The target is the sporulation protein YqfC from Halobacteroidaceae.

Target sequence: MSQDREFIEELKNKFAELFEMPKDTVLDAPRISMVGNMELTLENHRGIIEYTEDQVRIRINSGQVVISGAELIIADLTKQTVNIKGQIIDISFKF

Starting nanobody, numbered sequentially along the chain: QVQLVESGGGLVQTGDSLRLSCAASGRTFVIIAMGWFRQAPGKERELVAAIDWLDGSTYYADFAKGRFTISRDNAKNMLYLRMSSLKPEDTAVYYCAAGVLGPGSSQDNLDVYWGQGTQVTVSS

A model of the two together, with the target as the first chain:
């Protein structure tokens, strides 16, 4: 059995307790701004649920925002804001 | 990949203080959370303290409350543990760990990295 897997589960449990979100559902609409097709900032996200070179999937209040492209990286991440750089080809919403 | 390097361990006497440091380095990663774990001979590894890297919120194991302080320097990607009023029971190898968001992971399924550990020995 891998020590990494056992401690990963323990770490996730402890950090999940630290990251428990308040239940208030304030109307914080997601806001997207872009610099060309090379940089995208999304405000009022609820976390990153998938991150690959070709796709970043982001939870928002009303569903998900899916950023598709090439060489995508998350350049900055806070509790409220995510900044993505790379070649952005498609932005889609899933409600 | 992320590398974590601990430092600051050593031999001290009961009642002394000690500060551990952990440097995180690497490419293409976002630190989401970091923490200190310890393992004494013949015992299981246990969480000492953890910090939410995004907002600075902290958690402490019961045995650490009031004696240990976890802190960070975001600009330098440094994690610290200040230990005071040390006891022989605190003797252990102390490990730095980080939960990291990188390609192929998510905030619900972070990649976890560990340092090599630094020995703390508290003599009676």
């Amino acid at each position: 059995m891998s020590q990494d897997r056992e401690f990963i589960e323990e770490l996730k449990n402890k950090f999940a307790e630290l990251f428990e979100m308040p239940k208030d559902t304030v109307l914080d609409a997601p806001r997207i701004s872009m610099v060309g097709n090379m940089e995208l900032t999304l405000e009022n996200h609820r976390g990153i649920i998938e991150y690959t070179e070709d796709q970043v999937r982001i939870r928002i209040n009303s569903g998900q925002v899916v950023i598709s492209g090439a060489e995508l990286i998350i350049a900055d991440l806070t509790k409220q804001t995510v900044n993505i750089k790379g070649q952005i080809i498609d932005i889609s919403f899933k409600f | 990949q992320v590398q974590l390097v601990e430092s600051g361990g050593g031999l001290v006497q009961t009642g002394d203080s000690l500060r551990l440091s952990c440097a995180a380095s690497g490419r293409t990663f976002v630190i989401i959370a970091m923490g200190w774990f310890r393992q004494a001979p013949g015992k299981e590894r246990e969480l000492v303290a953890a910090i939410d890297w995004l907002d600075g919120s902290t958690y402490y194991a019961d045995f650490a409350k009031g004696r240990f302080t976890i802190s960070r320097d975001n600009a330098k990607n440094m994690l610290y543990l200040r230990m005071s009023s040390l006891k022989p029971e605190d003797t252990a190898v102390y490990y730095c760990a980080a939960g990291v968001l990188g390609p192929g992971s998510s905030q619900d399924n972070l990649d976890v990295y560990w340092g090599q550990g630094t020995q703390v020995t508290v003599s009676s």

Every structure and outcome here is a computed prediction, and none has been tested by experiment.

## Trial 1

What does p.Leu101Ile + p.Gly104Thr, both in CDR3, do to the starting design?

Computed binding goes down, so the starting design remains the running best. Leu101 lies against target Ile48, Tyr51 and Ile74, whereas isoleucine reaches only Ile48. The backbone hydrogen bonds from binder positions 104 and 105 to target Tyr51 also vanish. Both new side chains branch close to the backbone, which may hinder the loop from lying along this target strand.

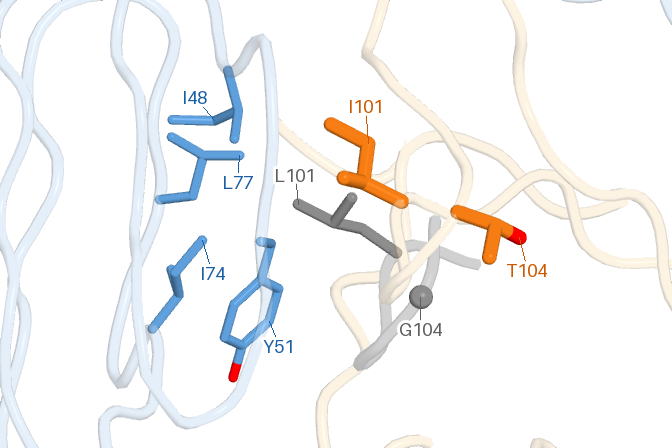
The changes p.Leu101Ile + p.Gly104Thr near target Ile48, Tyr51 and Ile74, with old side chains gray, new ones orange and target residues blue. Only one of the repeated predictions is pictured each time, with dashes for its possible hydrogen bonds; a bond that most other predictions lack is treated as absent in the text.

## Trial 2

How does p.Gly99Ala + p.Pro103Gln, also in CDR3, fare?

It is predicted to be helpful and becomes the running best. Glycine has no steady contact, while Ala99 brushes target Phe7, Ile8 and Leu11. Proline meets only target Tyr51, but the longer, polar Gln103 extends to Thr52 and Glu53 as well. Either added reach could explain the gain.

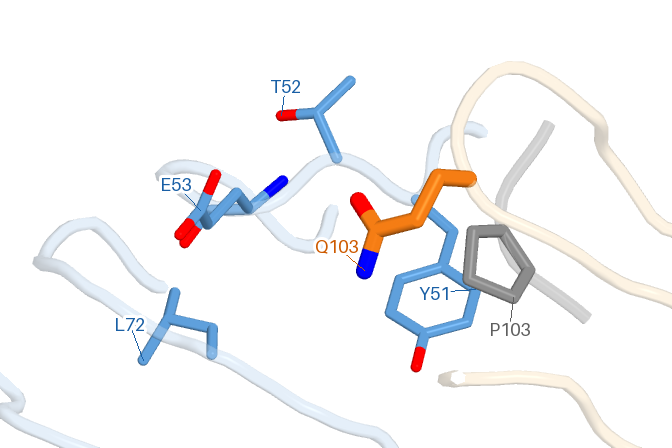
The change p.Pro103Gln beside target Tyr51, Thr52, Glu53 and Leu72.

## Trial 3

What follows from p.Leu54Phe + p.Thr58Arg in CDR2?

The variant is expected to be a much weaker binder and is dropped. Leu54 nestles among target Leu18, Leu77 and Lys79, and Thr58 grazes target Phe15. The variant cannot be placed reliably, so its contacts are unknown. A rigid ring may fit poorly where leucine sits, though the large, charged arginine could also be responsible.

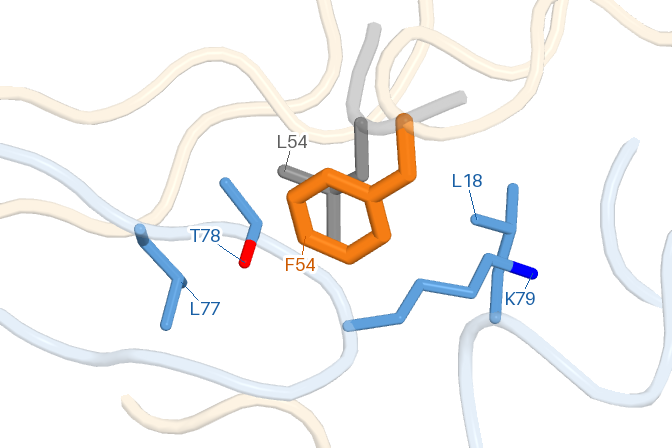
The change p.Leu54Phe with target Leu18, Leu77, Thr78 and Lys79.

## Trial 4

What happens with p.Val30Arg + p.Ser105Thr, in CDR1 and CDR3?

Computed binding falls sharply, and the running best stands. Val30 rests on target Ile74 and Leu77, while Ser105 only skims target Glu50 and Tyr51. No dependable complex emerges for the variant. Putting a charge against two hydrophobic side chains is a plausible cost, but threonine's share is unknown.

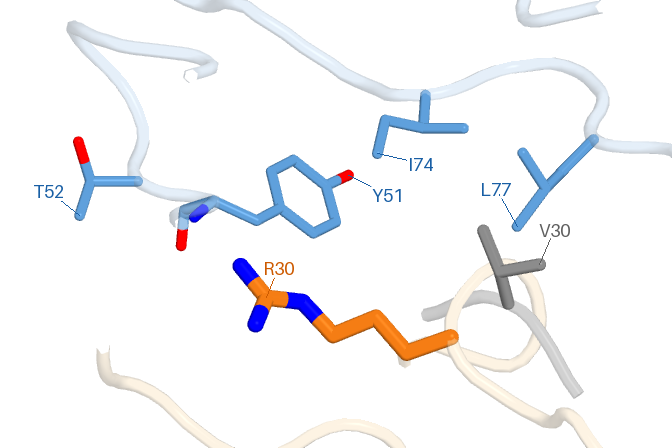
The change p.Val30Arg near target Ile74 and Leu77, with the variant overlaid on the earlier design's pose.

## Trial 5

How does p.Asp52Leu + p.Ser105Arg, in CDR2 and CDR3, compare?

This pair is predicted to be harmful and is set aside. Leu52 keeps aspartate's contacts with target Phe15 and Leu18 but cannot form its salt bridge to target Lys79. Arg105 gains a backbone hydrogen bond to target Tyr51, which apparently does not make up for the lost charge pair.

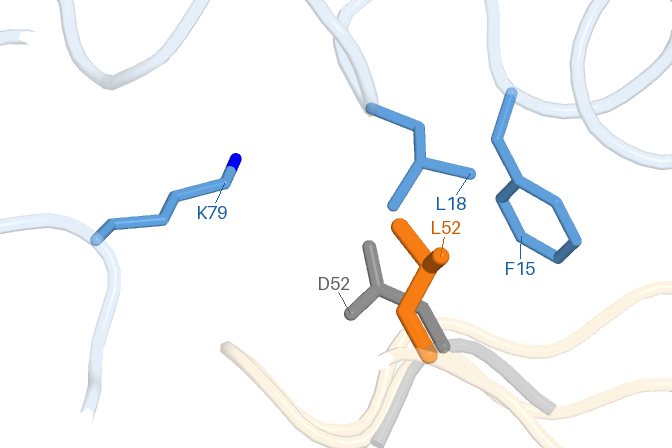
The change p.Asp52Leu with target Phe15, Leu18 and Lys79.

## Trial 6

What is the effect of p.Ala99Gly + p.Val112Ser in CDR3?

Computed binding goes down, and neither change is kept. Without its methyl group, binder position 99 loses its light touch on target Ile8 and Leu11. Val112 contacts target Asp4 and Ile8; serine hydrogen-bonds to the Asp4 backbone and meets Phe7 and Ile8. Binder Ile32 and Leu54 also lose target Leu18, so looser hydrophobic packing may outweigh the new bond.

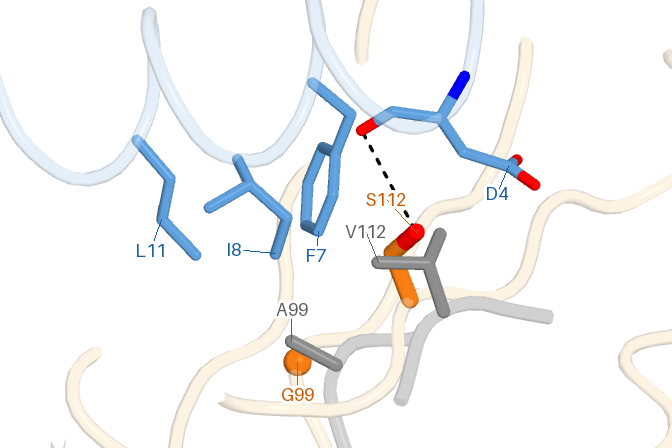
The changes p.Ala99Gly + p.Val112Ser by target Asp4, Phe7, Ile8 and Leu11.

## Trial 7

Where does p.Ala50Val + p.Ser106Pro, in CDR2 and CDR3, lead?

It is predicted to be severely damaging and is discarded. Ala50 sits against target Phe15 and Ser106 against target Ile49, but the variant's placement is too uncertain to read. Valine may crowd the phenylalanine, or proline may distort the stretch of CDR3 that follows the target strand.

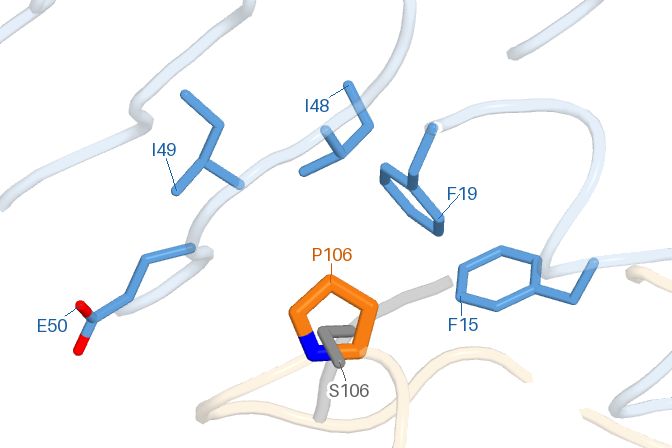
The change p.Ser106Pro near target Ile48, Ile49 and Glu50.

## Trial 8

What comes of p.Thr28Asn + p.Leu110Pro, in CDR1 and CDR3?

The result is expected to be a stronger binder and becomes the running best. Asn28 touches target Ile73 just as threonine does. Pro110 keeps leucine's contact with target Phe19 and adds Ile8, while binder Leu101 picks up target Ile74. Proline may steady the loop against this hydrophobic surface, though its effect is not isolated.

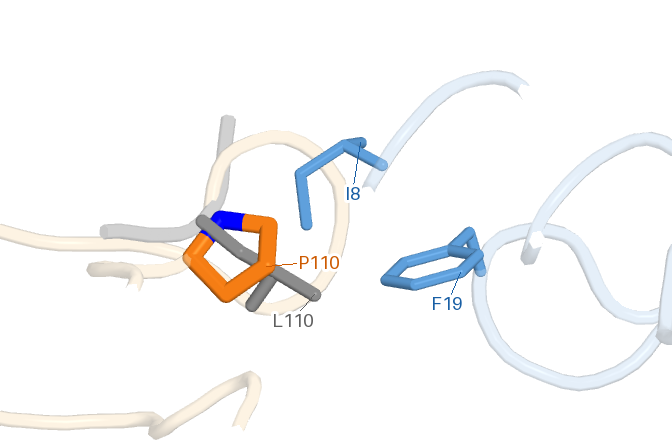
The change p.Leu110Pro with target Ile8 and Phe19.

## Trial 9

What does p.Asp52Asn + p.Leu54Gly do in CDR2?

Computed binding drops steeply, so the running best is unchanged. Asp52 pairs with target Lys79, and Leu54 contacts target Leu18, Leu77, Thr78 and Lys79. The variant has no trustworthy pose. Asparagine lacks the charge and glycine lacks a side chain, so two neighboring anchors probably go at once.

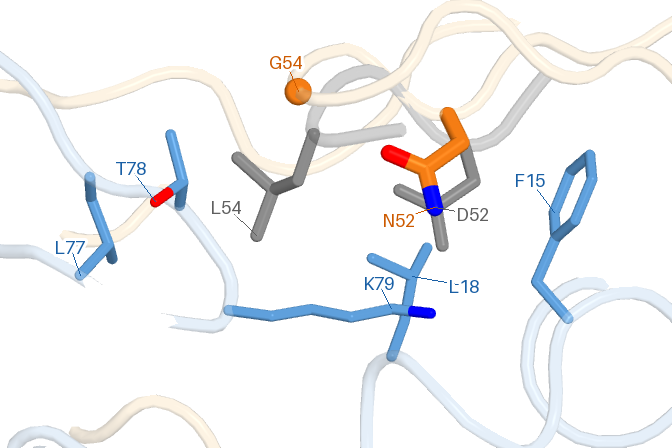
The changes p.Asp52Asn + p.Leu54Gly among target Phe15, Leu18, Leu77 and Lys79.

## Trial 10

How does the design respond to p.Asp55Trp + p.Val112Lys, in CDR2 and CDR3?

The pair is predicted to be very harmful and is not kept. Trp55 still touches target Lys79, but the salt bridges to that lysine from binder positions 55 and 52 both disappear. Lys112 retains valine's contacts with target Asp4 and Ile8 but loses Phe7. Its positive charge may also suit the start of the target's helix poorly.

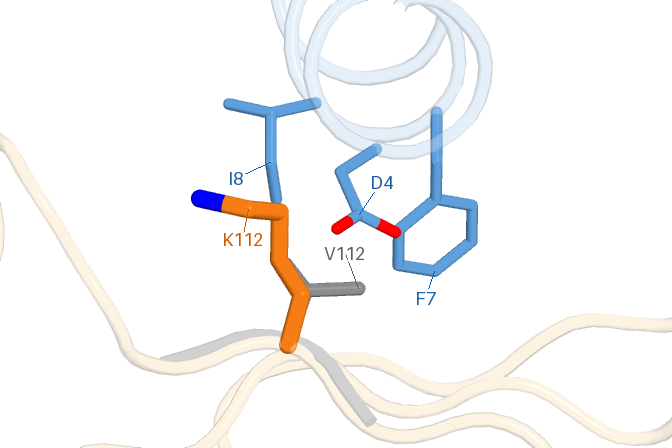
The change p.Val112Lys beside target Asp4, Phe7 and Ile8.

## Trial 11

What about p.Tyr59Asp + p.Leu101Val, in CDR2 and CDR3?

This variant is expected to be a weaker binder and is dropped. Tyr59 covers target Lys14 and Phe15, whereas aspartate touches Leu18 instead. Val101 holds target Ile48 and Tyr51 but falls short of Ile74. The binder shifts on the target, perhaps because both smaller side chains leave space unfilled.

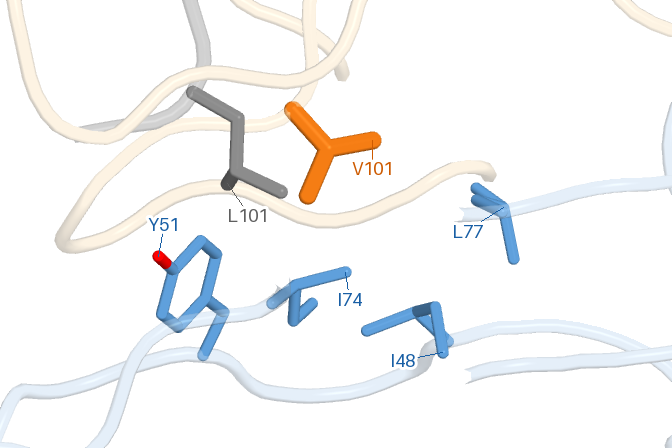
The change p.Leu101Val with target Ile48, Tyr51, Ile74 and Leu77.

## Trial 12

What results from p.Leu101Asp + p.Val112Leu in CDR3?

Computed binding goes far down, leaving the running best in place. No reliable pose shows what replaces the contacts of Leu101 with target Ile48, Tyr51 and Ile74, or of Val112 with target Asp4, Phe7 and Ile8. Burying aspartate in leucine's hydrophobic site is the likelier cost, although Leu112 may contribute.

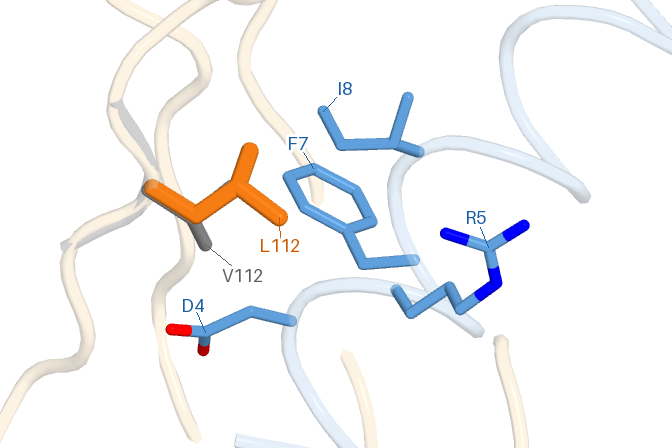
The change p.Val112Leu near target Asp4, Phe7 and Ile8, with the variant overlaid on the earlier design's pose.

## Trial 13

How does p.Gln107Ala + p.Asp108Asn in CDR3 turn out?

It is predicted to be highly damaging and is set aside. Gln107 hydrogen-bonds to the backbones of target Leu18 and Ile48, linking two separate parts of the target. Alanine merely touches Ile48, and Asn108 loses aspartate's faint contacts. The pose moves and binder Asp55 loses its salt bridge, suggesting that glutamine helps hold the binder in register.

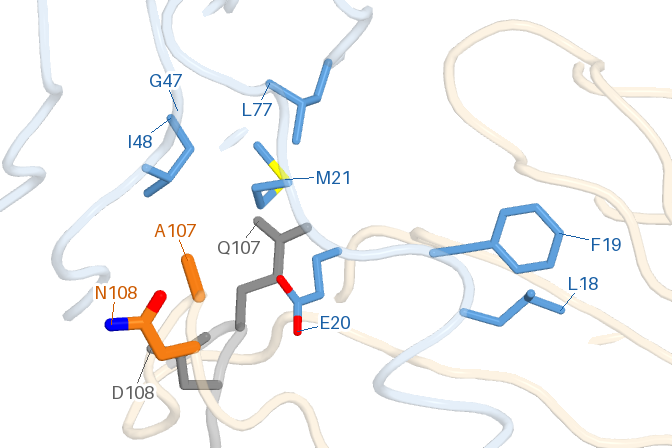
The changes p.Gln107Ala + p.Asp108Asn near target Leu18, Phe19 and Ile48.

## Trial 14

What does p.Tyr59Arg + p.Ser106Asn, in CDR2 and CDR3, bring?

Computed binding declines, and the running best stays. Asn106 keeps serine's contact with target Ile49. Arg59 gives up target Lys14 and Phe15 for Leu18, and the binder shifts, as it does with Asp59. Since opposite charges behave alike, the missing tyrosine may matter more than the charge introduced.

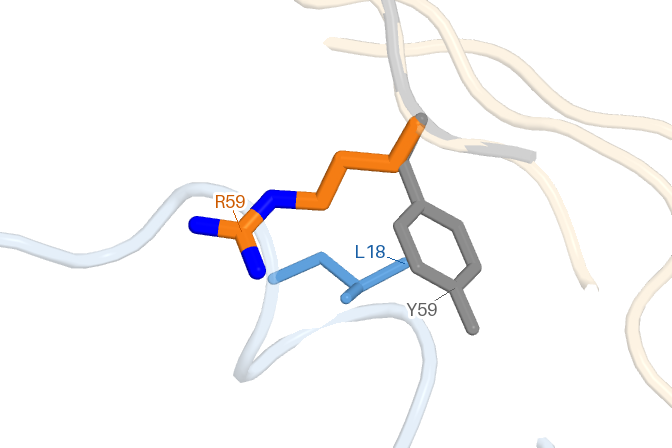
The change p.Tyr59Arg by target Leu18, with the old binder overlaid on the new pose.

## Trial 15

What is the outcome of p.Asp52Glu + p.Tyr59Phe in CDR2?

The variant is expected to be a far weaker binder and is discarded. Yet Glu52 preserves the salt bridge to target Lys79, and Phe59 still lies against target Lys14 and Phe15. Binder Pro110 loses target Phe19, but the contacts do not explain so large a fall. Aspartate's exact length or tyrosine's hydroxyl may matter.

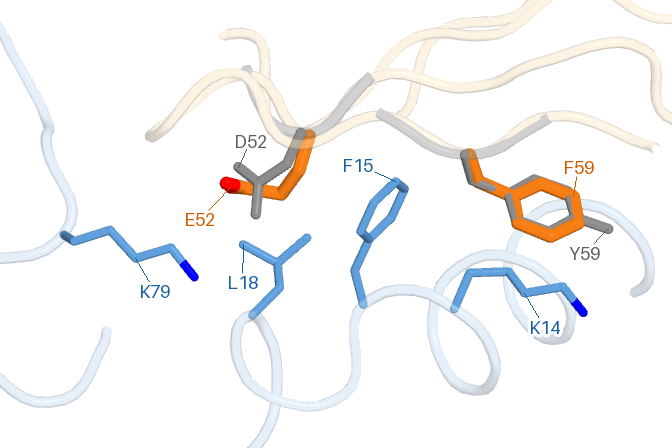
The changes p.Asp52Glu + p.Tyr59Phe with target Lys14, Phe15, Leu18 and Lys79.

## Trial 16

How does p.Ala99Tyr + p.Gly104Phe in CDR3 perform?

It is predicted to be strongly harmful and is not carried forward. Tyr99 meets target Phe15 instead of alanine's Phe7, Ile8 and Leu11. Phe104 keeps glycine's backbone hydrogen bond to target Tyr51 and adds contact with Thr52. The binder shifts and its framework contacts rearrange, which suggests too little room for a ring at position 99.

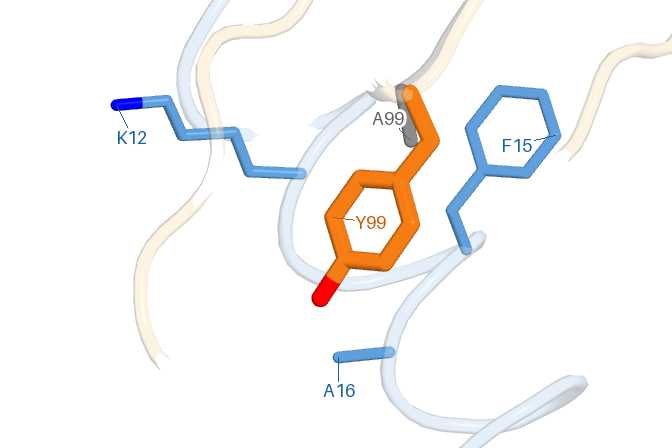
The change p.Ala99Tyr near target Lys12, Phe15 and Ala16, with the old binder overlaid on the new pose.

## Trial 17

What happens under p.Gln103Pro + p.Val112Ile in CDR3?

Computed binding goes down, so both changes are dropped. Pro103 retains only target Tyr51, losing Thr52, Glu53 and glutamine's hydrogen bond to the Leu72 backbone. Ile112 leaves target Asp4, Phe7 and Ile8 for Lys12 and Phe15, and binder Pro110 loses target Ile8. Either set of losses could account for the decline.

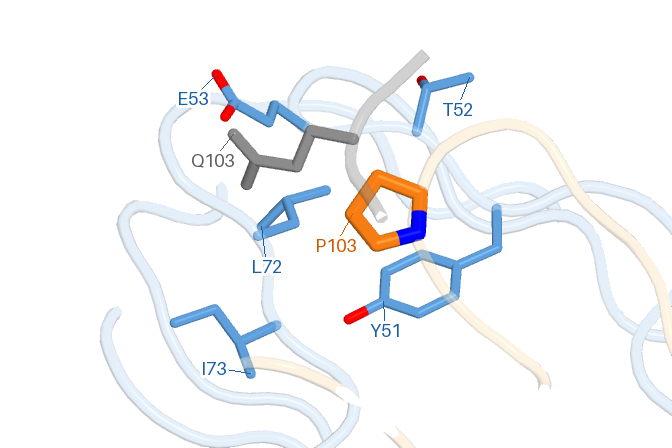
The change p.Gln103Pro beside target Tyr51, Thr52, Glu53 and Leu72.

## Trial 18

Where does p.Asp55Tyr + p.Gln103Leu, in CDR2 and CDR3, leave the design?

It is expected to be a much weaker binder, and the running best holds. The variant finds no credible placement. Tyrosine cannot replace the salt bridge from Asp55 to target Lys79, and leucine's side chain cannot hydrogen-bond to target Leu72 as Gln103 does. Losing both polar links is a likely cause.

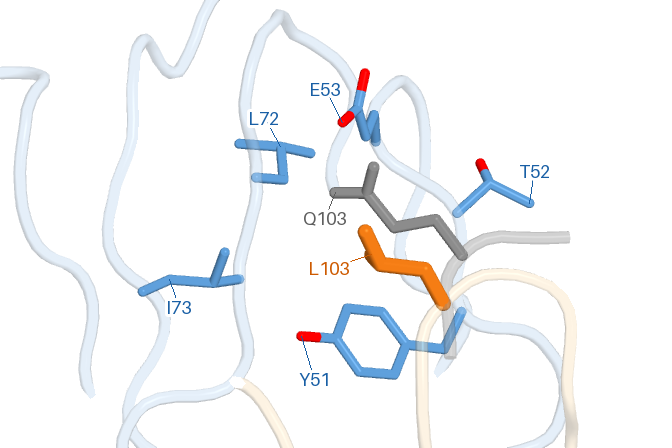
The change p.Gln103Leu with target Tyr51, Thr52, Glu53 and Leu72.

## Trial 19

What does p.Asp111Tyr + p.Val112Glu do in CDR3?

This pair is predicted to be advantageous and becomes the running best. Asp111 has no steady contact, and tyrosine only grazes target Ile8. Glu112 keeps valine's contacts with target Phe7 and Ile8, trades Asp4 for Arg5, and hydrogen-bonds to the backbones of Glu6, Phe7 and Ile8. Binder Arg45 gains a salt bridge to target Glu6.

Glutamate appears to cap the helix's first turn, where exposed backbone NH groups favor a negative charge. Serine, lysine, leucine and isoleucine all lack that charge, which fits the earlier trials, although Tyr111 may share the credit.

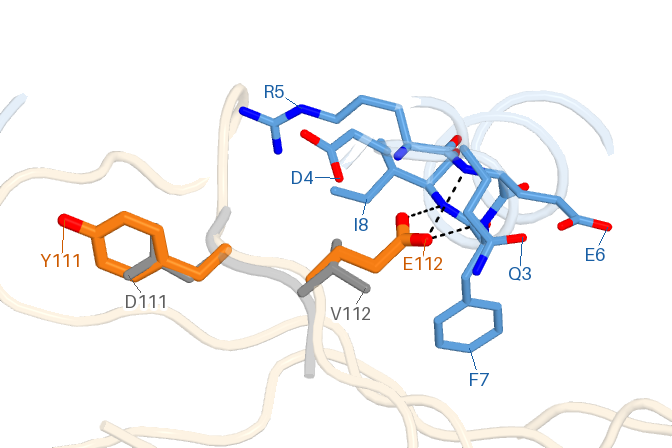
The changes p.Asp111Tyr + p.Val112Glu beside target Arg5, Glu6, Phe7 and Ile8.

## The overall best

The design from trial 19 is the overall best. It carries p.Thr28Asn + p.Gly99Ala + p.Pro103Gln + p.Leu110Pro + p.Asp111Tyr + p.Val112Glu, has a confidently modelled interface, and is expected to be a much stronger binder than the starting design.

Final sequence: QVQLVESGGGLVQTGDSLRLSCAASGRNFVIIAMGWFRQAPGKERELVAAIDWLDGSTYYADFAKGRFTISRDNAKNMLYLRMSSLKPEDTAVYYCAAAVLGQGSSQDNPYEYWGQGTQVTVSS

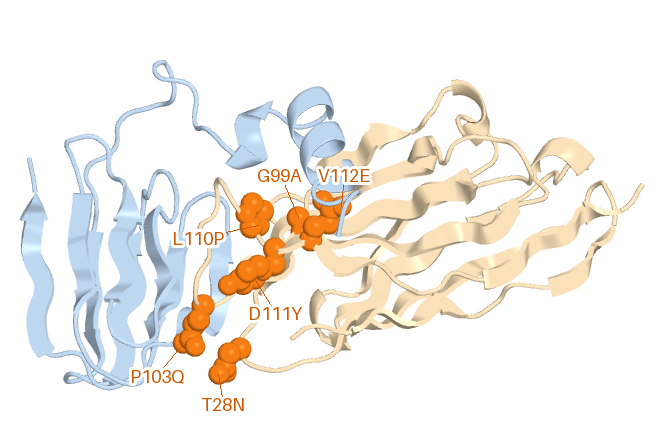
The whole final complex, with the target pale blue, the binder pale orange and side chains that differ from the start as orange spheres.

## What this target wants

Because the changes come in pairs, preferences at single positions are inferences. Along the target's N-terminal helical region, the predictions favor glutamate at binder position 112 to cap the helix, a small alanine at 99 by target Phe7, proline at 110 against target Ile8 and Phe19, and tyrosine at 59 over target Lys14 and Phe15.

Around target Lys79, they favor aspartates at binder positions 52 and 55, with leucine at 54 and valine at 30 covering the hydrophobic surface around target Leu77. Along the target's Ile48 to Glu53 stretch, they favor leucine at binder position 101, glycine at 104 for backbone pairing, and glutamines at 103 and 107 that hydrogen-bond to the target's backbone.

The predictions argue against charges at binder positions 30 and 101, extra bulk at 50, 54 and 99, proline at 106, and loss of either aspartate facing target Lys79. Even conservative swaps deserve caution, since a variant can keep nearly all its contacts and still be predicted to bind far more weakly.